Designing a minibinder for a 4'-phosphopantetheinyl transferase

The target is a 4'-phosphopantetheinyl transferase superfamily protein from Actinomycetes.

Target sequence: MAAEPRPGGGFVPEPAIAWHPVPWPHGPAQQSAAGRHAAAAALSSAGSAERTVPRDPHGRPCFPRGFPGSISHTAHLAVAVVVPGAEAVGADIESATVTARMAAFVLGERERRTLLPPAGEYSPRELFAAKEAAYKAMNGAGTTGEFLFWRIGLSRSGGTLTASYRGVRVPLWIHSEAGHAFAVAIRR

Starting binder: MSEKSKKALKALAKLMDEFDKEAKKRGIDVEDLIEKFRKYLIEKGLFYLFNDEEFKKAFEEFLKA

The two are predicted to dock like this:
Amino acid sequence: MAAEPRPGGGFVPEPAIAWHPVPWPHGPAQQSAAGRHAAAAALSSAGSAERTVPRDPHGRPCFPRGFPGSISHTAHLAVAVVVPGAEAVGADIESATVTARMAAFVLGERERRTLLPPAGEYSPRELFAAKEAAYKAMNGAGTTGEFLFWRIGLSRSGGTLTASYRGVRVPLWIHSEAGHAFAVAIRR
Amino acid sequence: MSEKSKKALKALAKLMDEFDKEAKKRGIDVEDLIEKFRKYLIEKGLFYLFNDEEFKKAFEEFLKA
């Protein structure tokens, strides 16, 4: 699967995206290891000399300077995204069921009315992944401790999905395949 | 999916079950109950999806109000 999100405006290097299967028995250790493998591959593809992504005391991945990235996984698949020169990157992949009622808790009325069927084209799973990706991209800029799902507003304009919060706008890219939703947010 | 994201989805699913039970008990629209709880969380400054226990505690306090 080749998803190459491209933010609007200016020339930037293409995102480096790498996938890695989560081997049996698909538990937390295997998922974490698959994530590290995907991150190493994405860093290599992006041109980083450093290929490891250690974790901080809170378990958050620490990408090399100049090579911001994000890691996400399900029980069966891990993905990493690295965007050289970006300020922050958020990625999220979801395979769990997100019901309309669950989505109603994290989405405001306007988002539900305009982005979900029948008026919109997105699924609840996709919008959840989008908000998680956006949160990571905004939180990576040092905004830890202030996040409300419904305060990150999603809107579509000119074919582009955008997340906004406190005057910060981040473009989003979404791809769904075989019960998985994948979202990437890139902050410049 | 990050561990935080998976935990948040689990907590949301359980919370939806609790909303159903409480709405039936009170004879009210579950969607109104959900919306009021969202406003309560905003008022209290609870900004993160958090573990199941934190949702439960917040919900129990909300019902007392």

All structures and binding effects here are computed, not measured.

Trial 1. Problem: Leu15 lies in the binder's first helix, with unknown contacts because the starting design has no reliable pose. Does Leu15Val leave binding unchanged?

Solution: No, predicted binding goes down. The pose stays uncertain, so contacts cannot explain why. The starting design remains the template, the best design so far.

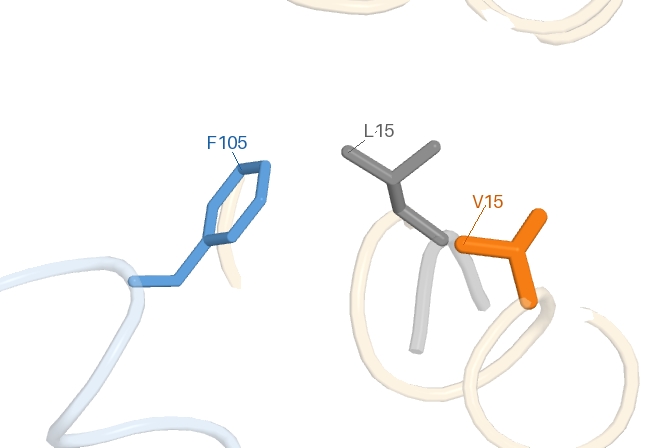
Leu15Val near target Phe105, with the old side chain gray, the new one orange and target residues blue. In every panel, a dashed line is a polar contact in that particular model; the text goes by what most predictions agree on, which may be fewer bonds.

Trial 2. Problem: Leu9, in the same helix, also has no known contacts. How does Leu9Gln/Leu15Ile stack up against the template?

Solution: It is predicted to fall behind, again without a dependable pose. Leucine favors helices, which may matter, but neither change can be blamed alone.

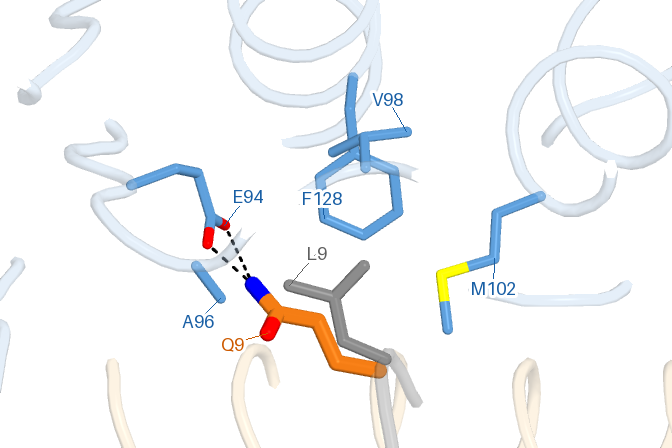
Leu9Gln near target Glu94, Met102 and Phe128.

Trial 3. Problem: Ala13 is another first-helix residue with no established partner. Is Ala13Glu expected to enhance or reduce affinity?

Solution: It is expected to enhance it. A credible pose appears, with Glu13 resting against the target's Met102. Extra reach may help, though one contact hardly explains the whole shift. Glu13 joins the template.

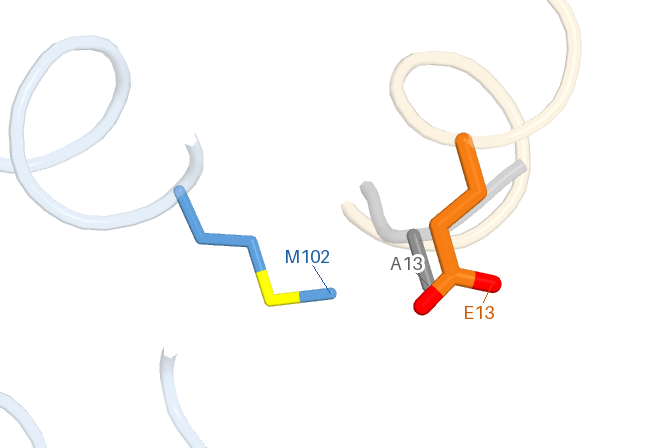
Ala13Glu beside target Met102.

Trial 4. Problem: Arg38, in the binder's second helix, lies against target Phe105 and Trp150, near the similarly charged Arg112. How does Arg38Glu alter the interaction?

Solution: The modelled interaction is greatly diminished, and the pose becomes uncertain. Reversing the charge might seem to suit Arg112, but this spot apparently tolerates an acid poorly.

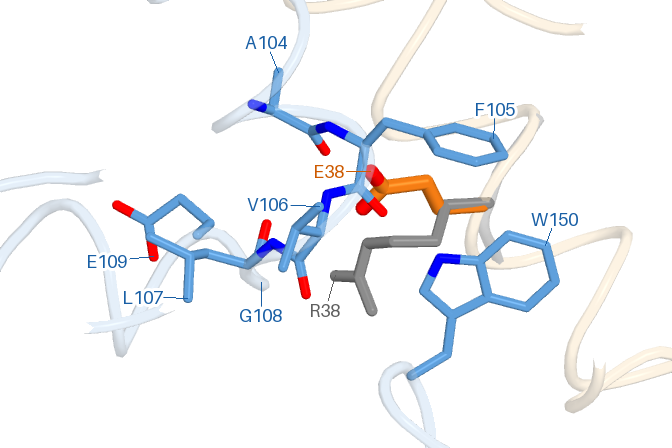
Arg38Glu overlaid on the template's pose, near target Phe105, Leu107 and Trp150.

Trial 5. Problem: Binder Lys4, in the first helix, makes no lasting target contact, while Arg38 touches Phe105 and Trp150. Can I order Lys4Ala/Arg38Trp without worrying about losing binding?

Solution: No, predicted binding drops sharply, and no clear pose remains. A rigid ring may fit badly where flexible arginine lay, though this pair cannot isolate that effect.

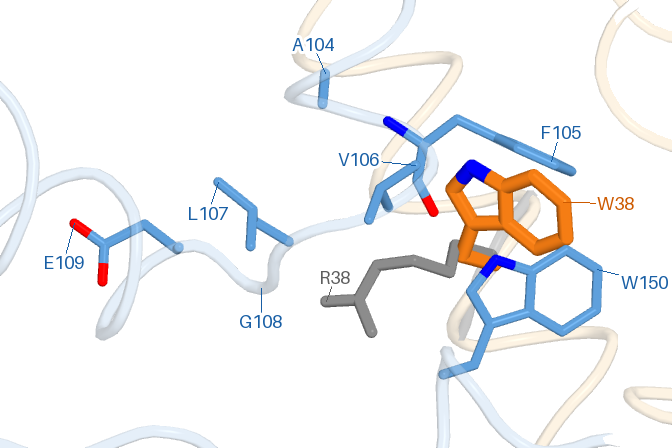
Arg38Trp overlaid on the template's pose, near target Phe105, Leu107 and Trp150.

Trial 6. Problem: Ile42, in the second helix, leans on the target's Trp150. Does Ile42Tyr leave binding unchanged?

Solution: No, computed binding falls steeply, and the binder has no settled placement. Tyrosine may be too large for the space beside Trp150.

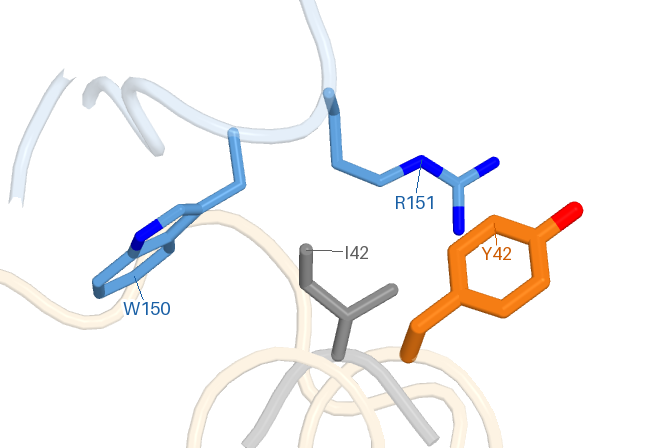
Ile42Tyr near target Trp150 and Arg151.

Trial 7. Problem: Ile34, also in the second helix, nestles against target Arg101, Ala104 and Phe105. How does Ile34Val compare with the template?

Solution: It is predicted to trail far behind, with no trustworthy pose. Valine is only one carbon smaller, which suggests that this site needs close hydrophobic filling.

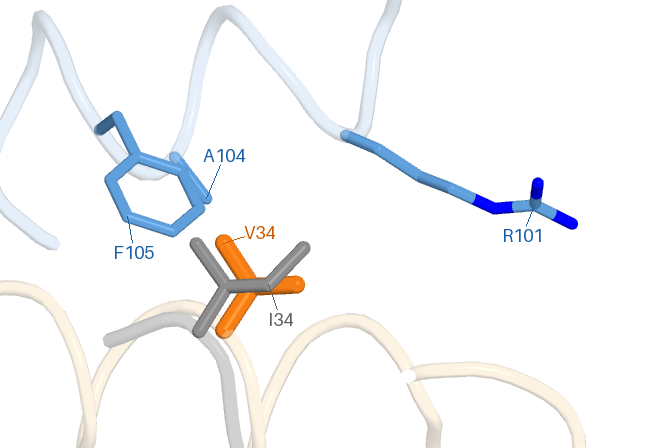
Ile34Val near target Arg101, Ala104 and Phe105.

Trial 8. Problem: Binder Glu13 touches target Met102. Is Glu13Gln expected to enhance or reduce affinity?

Solution: It is expected to reduce it, and the pose turns doubtful. Glutamine has the same reach, so the negative charge probably matters, although the Met102 contact does not show why.

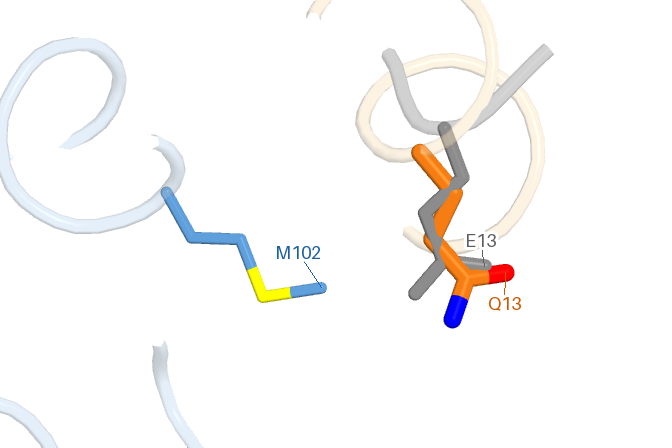
Glu13Gln overlaid on the template's pose, beside target Met102.

Trial 9. Problem: Binder Arg38 still lies against target Phe105 and Trp150. What does Arg38His do to the interaction?

Solution: The predicted interaction is much diminished, leaving no reliable pose. Histidine's short, stiff ring may be unable to follow arginine's path along the target.

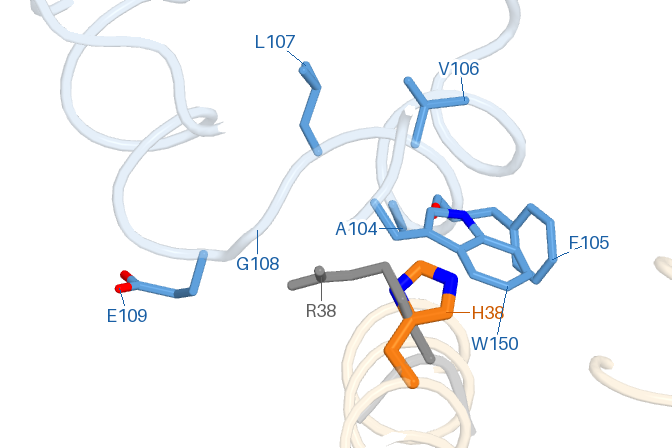
Arg38His overlaid on the template's pose, near target Phe105, Leu107 and Trp150.

Trial 10. Problem: Leu12, in the first helix, contacts the target's Phe105. Can I order Leu12Phe without fear of losing binding?

Solution: Yes, predicted binding improves. Phe12 keeps the Phe105 contact and also reaches Arg101. Its broad ring probably covers more of this target helix, and flat rings pair well with arginine. Phe12 is carried forward.

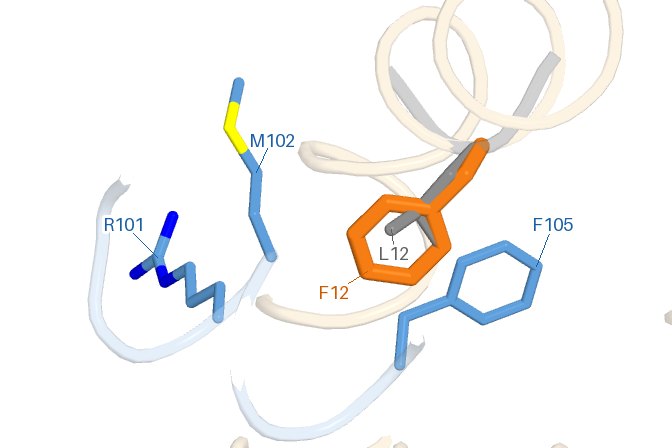
Leu12Phe near target Arg101, Met102 and Phe105.

Trial 11. Problem: Glu35, in the second helix, forms a salt bridge with target Arg112. Does Glu35Gln leave binding unchanged?

Solution: No, modelled binding goes up. Gln35 hydrogen-bonds to the backbone of target Ala104, Leu107 and Glu109 while resting on Arg112. Unlike a carboxylate, its amide can donate hydrogen bonds, which likely suits this stretch.

Elsewhere, binder Glu31 now makes a salt bridge with Arg112 and touches Ala100, Met1 meets target Phe128, and Phe37 loses contact with Phe105. Gln35 enters the template.

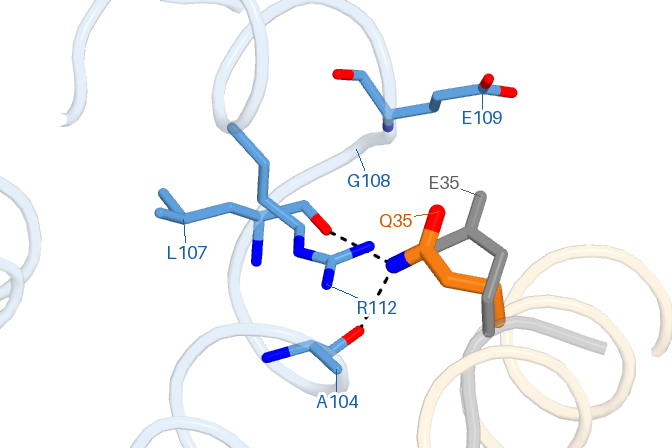
Glu35Gln near target Ala104, Leu107, Glu109 and Arg112.

Trial 12. Problem: Met16, in the first helix, lies on target Arg101, and Leu46, in a binder loop, just grazes Trp150. How does Met16Lys/Leu46Lys stack up against the template?

Solution: It is predicted to come out ahead. Lys16 still lies on Arg101, now bringing two positive charges together, and Lys46 only brushes Trp150. These contacts do not explain the gain, and neither change earns separate credit. Both are kept.

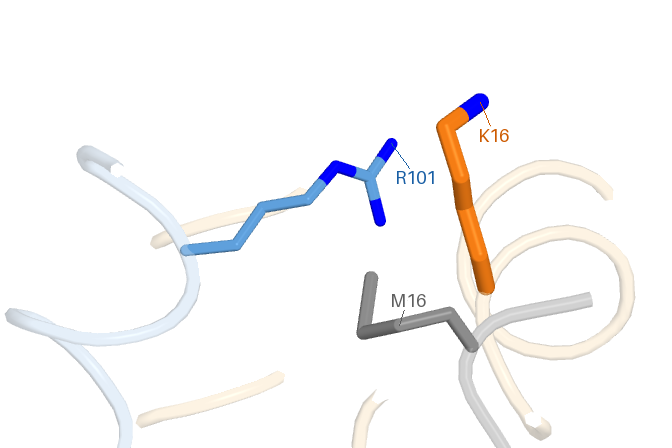
Met16Lys beside target Arg101.

Trial 13. Problem: Binder Ile34 fits against target Arg101, Ala104 and Phe105. Is Ile34Asp expected to enhance or reduce affinity?

Solution: It is expected to reduce it greatly, and the pose becomes unclear. Like valine, aspartate probably underfills the site, and it also brings charge into a largely nonpolar contact.

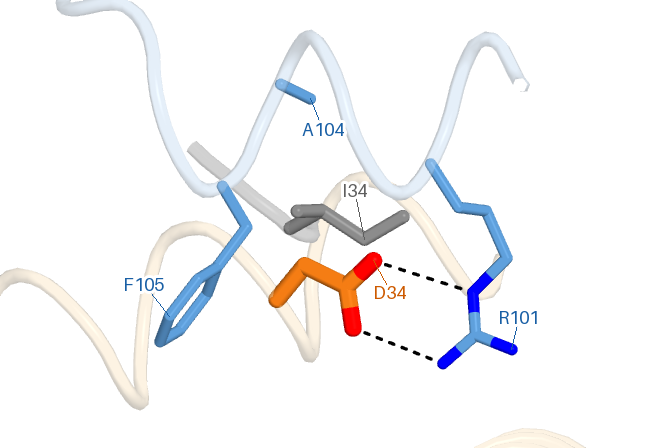
Ile34Asp near target Arg101, Ala104 and Phe105.

Trial 14. Problem: Ala65, at the binder's tail, has no persistent target contact. How does Ala65Ser alter the interaction?

Solution: The predicted interaction is essentially unaltered, probably because Ser65 also stays off the target. Binder Ser2 gains a hydrogen bond to target Glu132, without evident benefit. The template keeps Ala65.

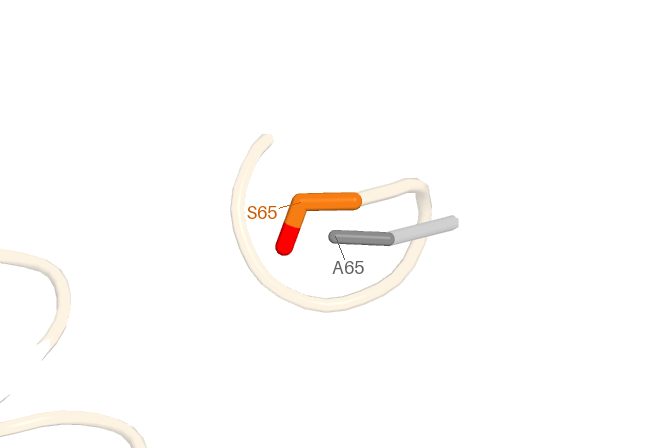
Ala65Ser, with no target residue close enough to draw.

Trial 15. Problem: Binder Arg38 now hydrogen-bonds to the target's Phe105 backbone, touches Leu107 and Trp150, and sits near positive Lys131. Can I order Arg38Gln without worrying about losing binding?

Solution: Yes, binding is predicted to hold about steady. Gln38 hydrogen-bonds to the backbone of Ala104, Phe105 and Leu107 and still touches Trp150. A flexible hydrogen-bond donor thus seems more important than positive charge, although the acid and rings were tried on an earlier template. Arg38 stays.

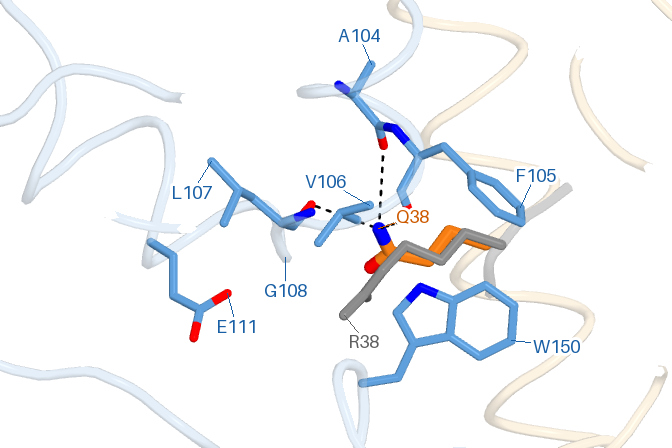
Arg38Gln near target Ala104, Phe105, Leu107 and Trp150.

The best design overall is that of trial 12, carrying Leu12Phe/Ala13Glu/Met16Lys/Glu35Gln/Leu46Lys. It is predicted to bind far better than the start, with a confidently modelled interface.

Final binder: MSEKSKKALKAFEKLKDEFDKEAKKRGIDVEDLIQKFRKYLIEKGKFYLFNDEEFKKAFEEFLKA

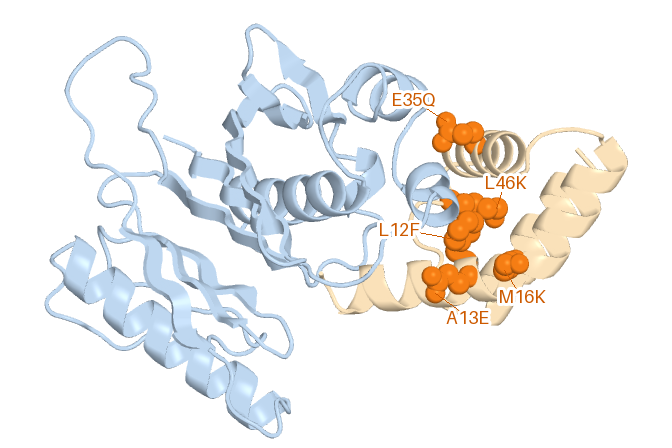
The final complex, with the target pale blue, the binder pale orange and side chains that differ from the start as orange spheres.

The predictions favor hydrophobic cover for the target's Phe105, supplied in the final model by binder Leu9, Phe12, Ile34, Phe37 and Phe55. Position 12 prefers phenylalanine to leucine, position 34 wants isoleucine's full bulk, and isoleucine suits position 42, against Trp150. Around this core, they favor glutamate at 13, glutamine at 35 and arginine or glutamine at 38, the last two positions hydrogen-bonding to the target's backbone between Ala104 and Glu109. Binder Asp20 and Glu31 add salt bridges to Arg101 and Arg112, though neither was varied.

The predictions argue against smaller or acidic residues at 34, tyrosine at 42, and glutamate, histidine or possibly tryptophan at 38. They also caution against choosing an acid merely because a target arginine is near, since at 35 the neutral amide fares better.